# Reshaping an antibody Fv against a Cytophagales pre-peptidase C-terminal domain protein

The starting design was an antibody Fv whose heavy chain (HC) and light chain (LC) both lay against the target, a pre-peptidase C-terminal domain-containing protein from Cytophagales.

Target sequence: MQYLKTAFLSLVVMALATLAPNKSYAQCDAAGFIDHCNGKLVNGYNFLKSFSIDGAKAGNGGKVEYSYVFSKDSNYLVTLCGKDGDAKKLIVTLYDSNRKELGSNLDKASGAFYPVFGYKCSATGIYYLSFSYQGGGECGGSVLGFKR

Starting design: VH: DVQLQESGPSLVKPSQTLSLTCSVTGDSNRRGLRSWIRKFPGNRLEYMGYVSYMGFTQYNPSLKSRISITRDTSKNQYYLDLNSVTTEDTATYYCANGFLSYWGQGTLVTVSA VL: DIVLTQSPATLSVTPGNSVSLSCRASQSVDAQLHWYQQKSHESPRLLIKYAKMRDSGIPSRFSGSGSGTDFTLSINSVETEDFGMYFCQQDDDFPYTFGGGTKLEIK

Co-folded model of the target and the binder:
Amino acid sequence: MQYLKTAFLSLVVMALATLAPNKSYAQCDAAGFIDHCNGKLVNGYNFLKSFSIDGAKAGNGGKVEYSYVFSKDSNYLVTLCGKDGDAKKLIVTLYDSNRKELGSNLDKASGAFYPVFGYKCSATGIYYLSFSYQGGGECGGSVLGFKR
Amino acid sequence: DVQLQESGPSLVKPSQTLSLTCSVTGDSNRRGLRSWIRKFPGNRLEYMGYVSYMGFTQYNPSLKSRISITRDTSKNQYYLDLNSVTTEDTATYYCANGFLSYWGQGTLVTVSA
Amino acid sequence: DIVLTQSPATLSVTPGNSVSLSCRASQSVDAQLHWYQQKSHESPRLLIKYAKMRDSGIPSRFSGSGSGTDFTLSINSVETEDFGMYFCQQDDDFPYTFGGGTKLEIK
């Protein structure tokens, strides 16, 4: 059983690597998506940082990750932008410094997708924003805003 | 708080260009998208298009190549030009931010000979 | 274009009663559906964003529900100031579109 699981996992990893198509990608130019996402900062949120979410640069488990220091009692808003009408939705998951999941723009119970995600920080520290694409999207942007 | 105000002519002749200005004051999100929306007689709303902070635009295909939206970020103003107008372009024109949470008061533009 | 169909076109209600307004999309817009109120001689006012989230300063008697294609705006205990037009709007796919509106009027 252990050898079958190991061989299956190795085969899947190698199959995914060998199935990566040789195609001409335009570089992920997230500037347009980031500009659009700035427009999603409403209700007094101010720009703090932008992120380019290039699916071709995904690491662990197909994720693109950034870290940021959040301050206690500040409100943070993460906005997500990809190609309009794209069924491949951009997902963000927030983790604390101990890698405990704090929330996501995808509601796991209902499956509802939200293009924004808010968090009121309860403890100053390092937080991780882990981005992935539902359904294999390749380029997007995100903006982090804050409001005290 | 945030205030948007439309200015421009209230009467335009057919085949001319409709030109409007939106002046924005009090906006803490200067990087936001800037939108134009119009409301026809009979309460039909149409999203016309937007311009981004960096000058990227998207236009409603119903307006084809007749529409241009530009902005001057130094003046905190943005503009609508609608070419070759007809009486079907008679509407109340609104400027708004990208999430449509702040709207101007609206300006009625009548297209008539 | 995504068509948003609002029903009913007109809704007559006695103040104090509760109402629900429907918006149906021709294809899924996920949660990217927003509700606006427009009173006579006023600009539209954002009420509900992302189907369910009240905008800042909106009374708690307004609530929204739904996702995908079917959405509802609910007004519990309608007040005289609530009469006017109500529009839904989607920004999931460009061009962004509005519904035809529901007129809320006094019975």

Numbering runs sequentially along each chain, and residues without an HC or LC label belong to the target. The HC loops covered the helical stretch around Asp35, His36 and Asn38 and reached Val42. The LC rested against Tyr114, Pro115 and Val116 and made polar contacts with Asn43 and the Asp84 to Lys89 segment. All structures and outcomes here were computed, and none has been checked by experiment.

## 1. HC glycine 32 to alanine and LC tyrosine 50 to valine

This pair of changes came out behind the starting design in the prediction. HC Ala32, like the glycine, only grazed the helix. LC Val50 kept Tyr114 and Pro115 but lost the tyrosine's reach to Val116. Despite new contacts elsewhere, the shorter side chain may have covered this patch less well, though neither change was tested alone.

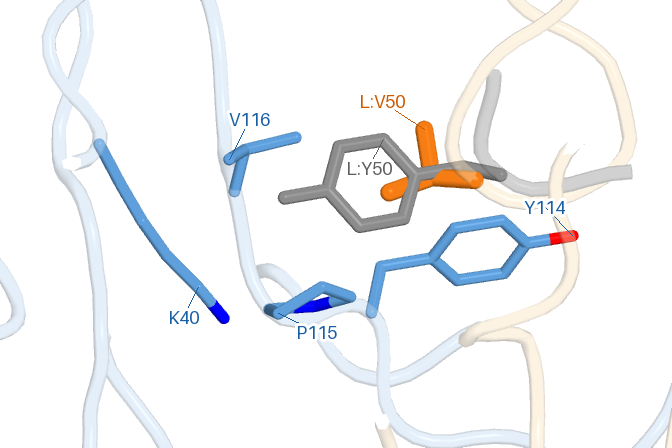
LC tyrosine 50 to valine, with the old side chain gray, the new one orange, and target Lys40, Tyr114, Pro115 and Val116 blue. These views use one predicted model apiece and draw its polar contacts as dashes; the text goes by what most predictions agree on, which may be fewer bonds.

## 2. LC tyrosine 50 to phenylalanine

With phenylalanine here, the variant was predicted to bind far worse. The tyrosine had lain against Tyr114, Pro115 and Val116, but the variant could not be placed reliably. Since only the hydroxyl was removed, that group probably mattered, although the starting contacts showed no partner for it.

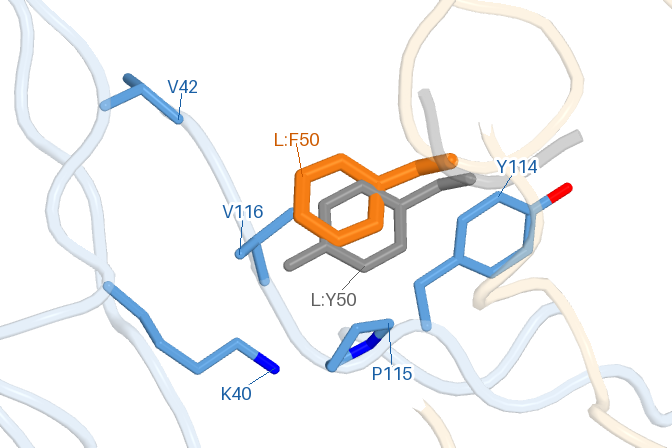
LC tyrosine 50 to phenylalanine, beside target Lys40, Val42 and Tyr114 through Val116.

## 3. HC methionine 54 to serine

The modelled interface deteriorated sharply with serine. Methionine had leaned on Asp35 while its backbone hydrogen-bonded to the same residue. No dependable arrangement emerged for the variant, which suggested that this version of the design relied on that hold.

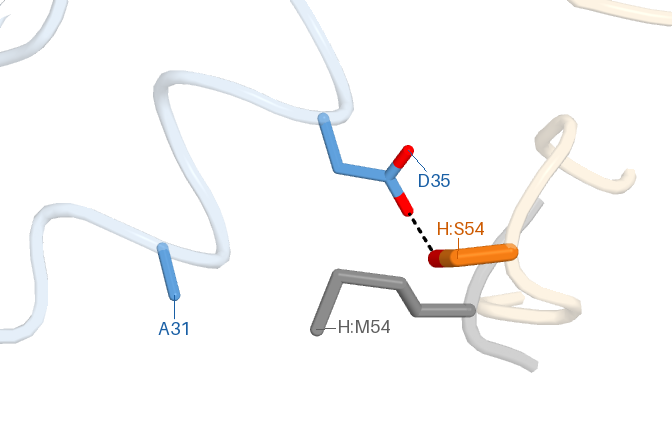
HC methionine 54 to serine, near target Ala31 and Asp35.

## 4. HC phenylalanine 99 to serine

Serine at this position fell far behind in the prediction, leaving the starting design as the running best. The phenyl ring had rested on Val42, and without it the Fv found no convincing position. Serine presumably gave up hydrophobic contact and offered nothing in exchange.

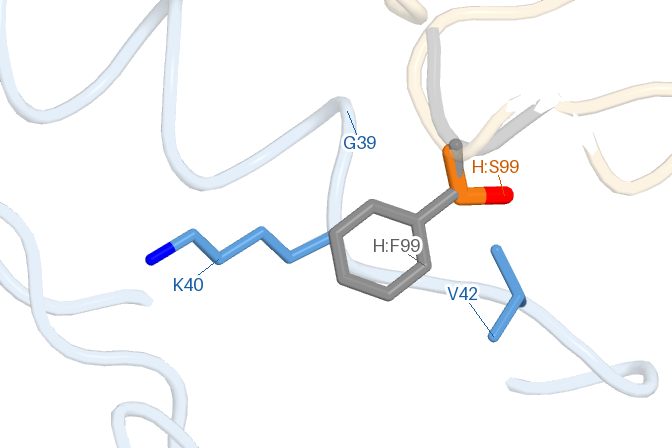
HC phenylalanine 99 to serine, overlaid on the earlier design's pose, with target Gly39, Lys40 and Val42.

## 5. HC phenylalanine 99 to glutamate

Glutamate improved the modelled interface, and this variant became the running best. HC Glu99 gave up Val42 to lie along Lys40 and form a salt bridge with it. HC Tyr102 took over Val42 and hydrogen-bonded to the Asn43 backbone, while LC Asp30 bonded to the Phe113 backbone. These gains apparently outweighed the lost links from HC Asn29 to Leu41 and HC Tyr50 to His36.

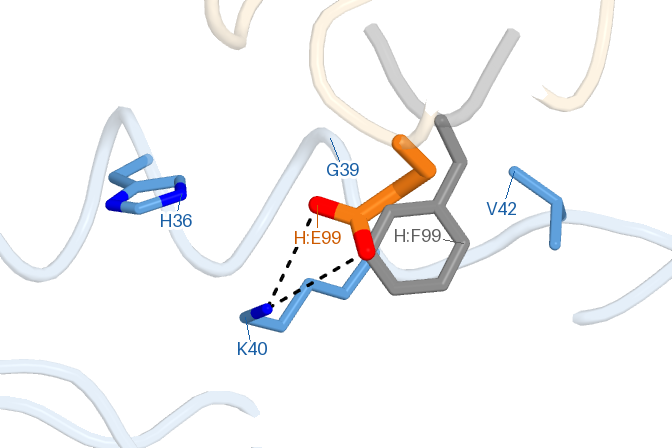
HC phenylalanine 99 to glutamate, with target His36, Gly39, Lys40 and Val42.

## 6. HC arginine 31 to tyrosine

The tyrosine variant was predicted to bind worse than the running best. Both side chains lay against Asn38, so the cost seemed to arise elsewhere. HC Asn29 regained Leu41 and HC Phe56 met Asp35, but the Lys40 salt bridge disappeared, as did the hold of HC Tyr102 on Val42 and Asn43.

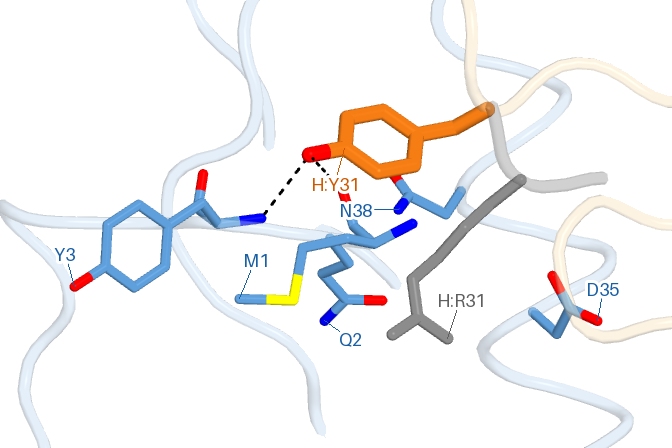
HC arginine 31 to tyrosine, near target Asp35, Asn38 and Met1 through Tyr3.

## 7. HC glycine 32 to arginine

Arginine put the design far behind in the prediction. Glycine had just brushed Asp35, His36 and Gly39, and the variant had no trustworthy placement. There was probably too little room for a long side chain so close to the helix.

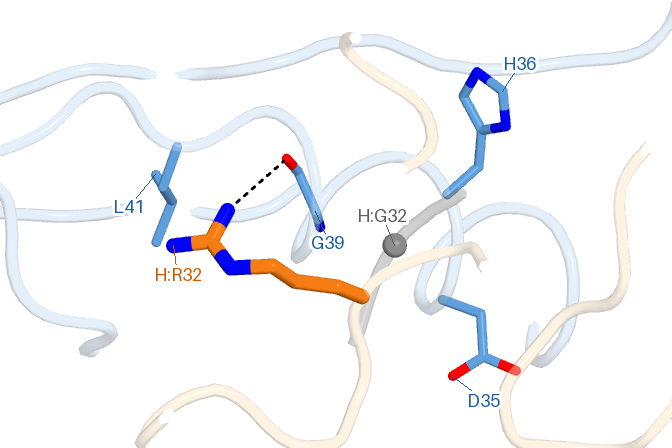
HC glycine 32 to arginine, with target Asp35, His36, Gly39 and Leu41.

## 8. HC phenylalanine 56 to lysine

Lysine came out ahead in the prediction and was carried forward. Neither residue touched the target consistently, so direct contacts did not explain the gain. HC Arg31 acquired a salt bridge to Asp35, while hydrogen bonds from HC Tyr53 to Asp35 and LC Asp30 to Phe113 lapsed. Extra positive charge may have suited this acidic side of the site.

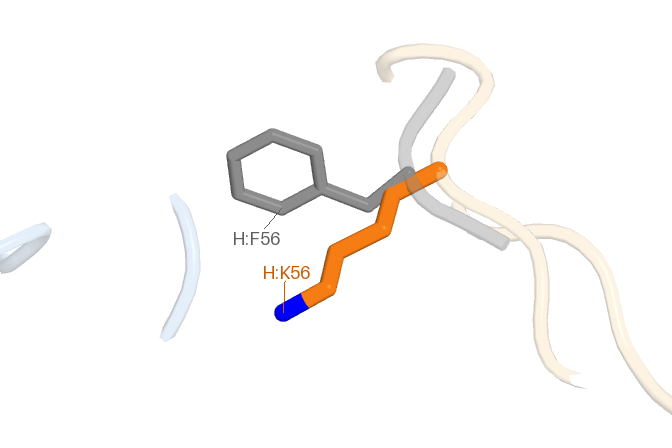
HC phenylalanine 56 to lysine, with no target residue near enough to draw.

## 9. HC asparagine 29 to glutamine and LC alanine 31 to tryptophan

Together, these changes made predicted binding much worse. HC Asn29 had skimmed Asn38 and Leu41, and LC Ala31 had sat against Tyr114. The variant could not be positioned with confidence. The bulky indole may have crowded the Tyr114 loop, but the glutamine could also have been responsible.

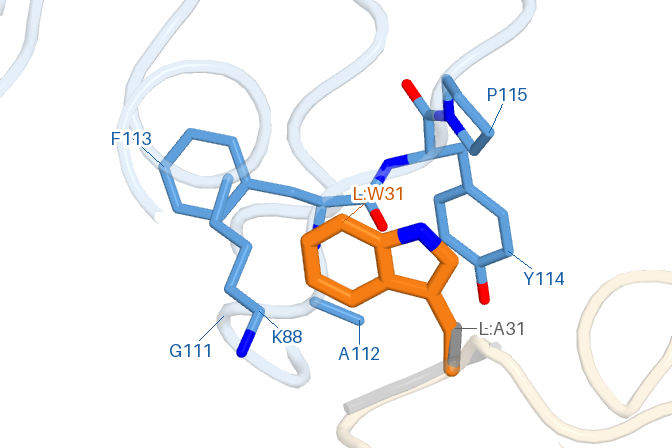
LC alanine 31 to tryptophan, overlaid on the earlier design's pose, with target Lys88 and Gly111 through Pro115.

## 10. LC aspartate 30 to leucine and LC aspartate 92 to asparagine

Replacing both aspartates caused a large deterioration in the modelled interface. LC Asp92 had formed a salt bridge with Lys88, whereas LC Asp30 had only lightly touched Ala112 and Phe113. No reliable complex emerged. Losing negative charge near Lys88 was a plausible cause, though the two changes could not be separated.

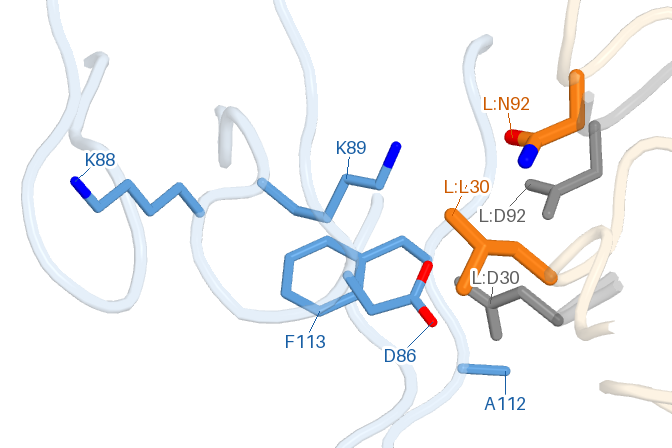
LC aspartate 92 to asparagine and LC aspartate 30 to leucine, with target Asp86, Lys88, Lys89, Ala112 and Phe113.

## 11. HC glycine 98 to asparagine

The asparagine variant trailed the running best in the prediction. Glycine had made no lasting contact, and asparagine reached Val42. However, HC Tyr102 lost Val42 and Asn43, perhaps displaced by the newcomer. HC Arg31 also lost its salt bridge to Asp35, although HC Ser52 and HC Met54 picked up that residue.

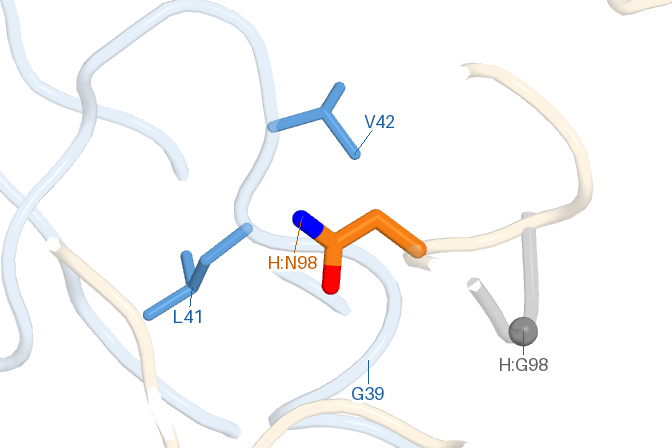
HC glycine 98 to asparagine, with the old binder overlaid on the new pose, near target Gly39, Leu41 and Val42.

## 12. HC glutamate 99 to asparagine

Asparagine here was predicted to bind far worse. The shorter, neutral side chain let go of Lys40 and merely grazed Val42. The HC Tyr102 contacts and the HC Arg31 salt bridge went too, and gains at His36 and Asp35 did not compensate. The charge pair with Lys40 appeared to steady the wider interface.

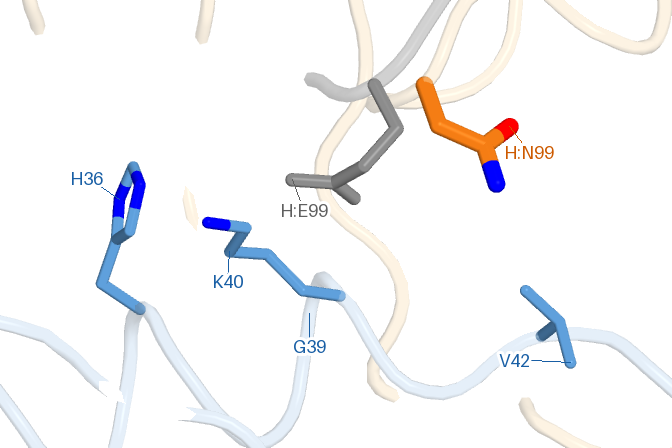
HC glutamate 99 to asparagine, with target His36, Gly39, Lys40 and Val42.

## 13. LC alanine 31 to isoleucine

The modelled interface improved with isoleucine, which joined the running best. Old and new residues both sat against Tyr114, and no other contact changed. The larger aliphatic side chain probably fitted the aromatic ring more snugly.

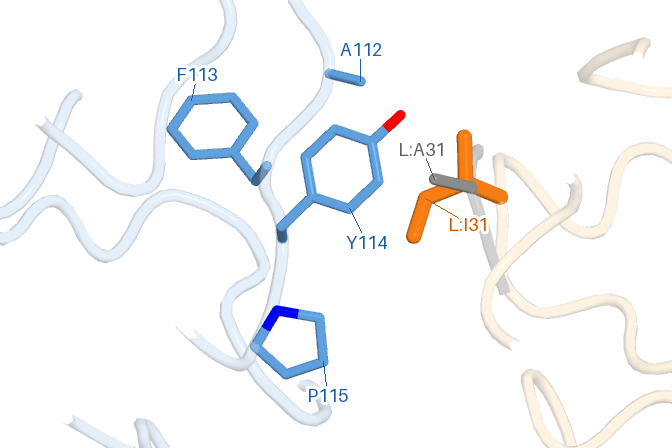
LC alanine 31 to isoleucine, beside target Ala112, Phe113, Tyr114 and Pro115.

## 14. HC glutamate 99 to leucine

Leucine came out far behind in the prediction, so glutamate stayed. Leucine touched both Lys40 and Val42 and removed a negative charge close to Asp86, but it could not form the salt bridge. The hydrogen bond from LC Tyr50 to Lys40, the HC Arg31 bridge to Asp35 and the LC Met53 contact with Val116 also vanished, despite some gains along the helix. Nonpolar contact with Lys40 seemed a poor substitute for pairing with its charge.

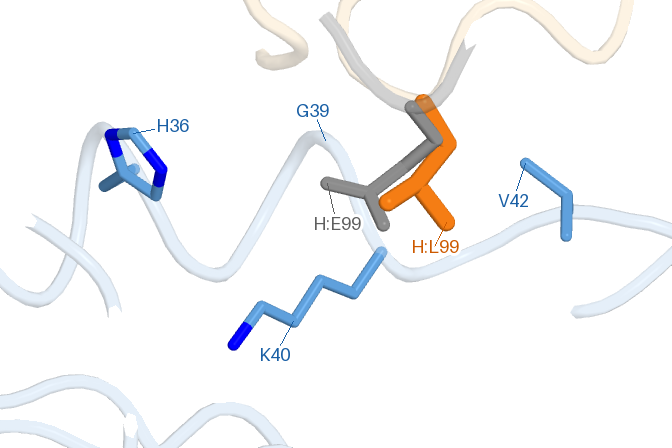
HC glutamate 99 to leucine, with target His36, Gly39, Lys40 and Val42.

## 15. HC leucine 33 to histidine and HC methionine 54 to serine

This variant was predicted to bind better, and both changes were kept. HC His33 lay against His36 as leucine had, HC Ser54 made no consistent contact, and LC Gln32 gained a hydrogen bond to Asp86. The same serine had been very costly in variant 3, but by now the methionine only brushed Asp35 and may have become dispensable. The histidine might instead have compensated for it, so neither change could take the credit alone.

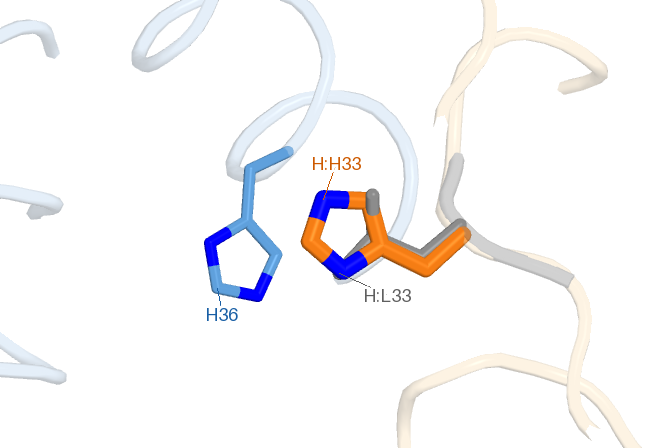
HC leucine 33 to histidine, beside target His36.

## The final design and what the target wants

Variant 15 was the best overall and finished far ahead of the start in the prediction, with a confidently modelled interface. Its new residues were HC His33, HC Ser54, HC Lys56, HC Glu99 and LC Ile31. In this complex, HC Lys56 formed a salt bridge with Asp29 that had not appeared when the lysine was introduced.

Final design: VH: DVQLQESGPSLVKPSQTLSLTCSVTGDSNRRGHRSWIRKFPGNRLEYMGYVSYSGKTQYNPSLKSRISITRDTSKNQYYLDLNSVTTEDTATYYCANGELSYWGQGTLVTVSA VL: DIVLTQSPATLSVTPGNSVSLSCRASQSVDIQLHWYQQKSHESPRLLIKYAKMRDSGIPSRFSGSGSGTDFTLSINSVETEDFGMYFCQQDDDFPYTFGGGTKLEIK

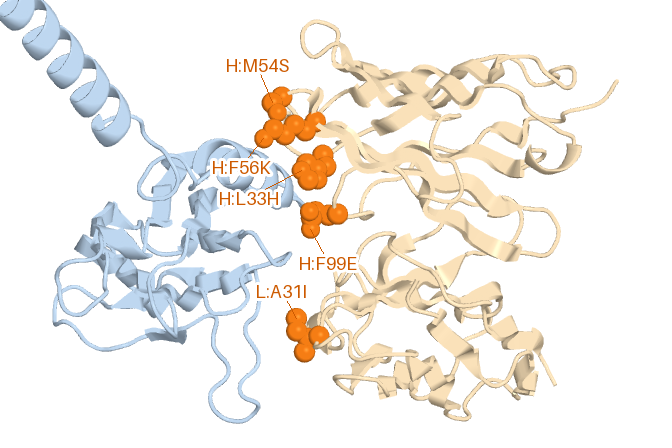
The whole final complex, with the target pale blue, the binder pale orange and side chains that differ from the start as orange spheres.

The predictions favored matched charges across the site. The clearest case was glutamate at HC 99 against Lys40, accompanied by basic residues at HC 31 and HC 56 facing Asp35 and Asp29, and aspartate at LC 92 facing Lys88. Around Tyr114, they favored a medium-sized hydrophobic residue at LC 31 and tyrosine at LC 50, which covered Tyr114 through Val116 while hydrogen-bonding to Lys40. HC Tyr102 held Val42 and Asn43, and every variant that lost those contacts fell behind.

The predictions argued against neutralizing HC 99, removing the LC Tyr50 hydroxyl, or enlarging the glycines at HC 32 and HC 98. Tryptophan at LC 31 and loss of the aspartates at LC 30 and LC 92 also looked unfavorable, though that evidence came only from paired changes.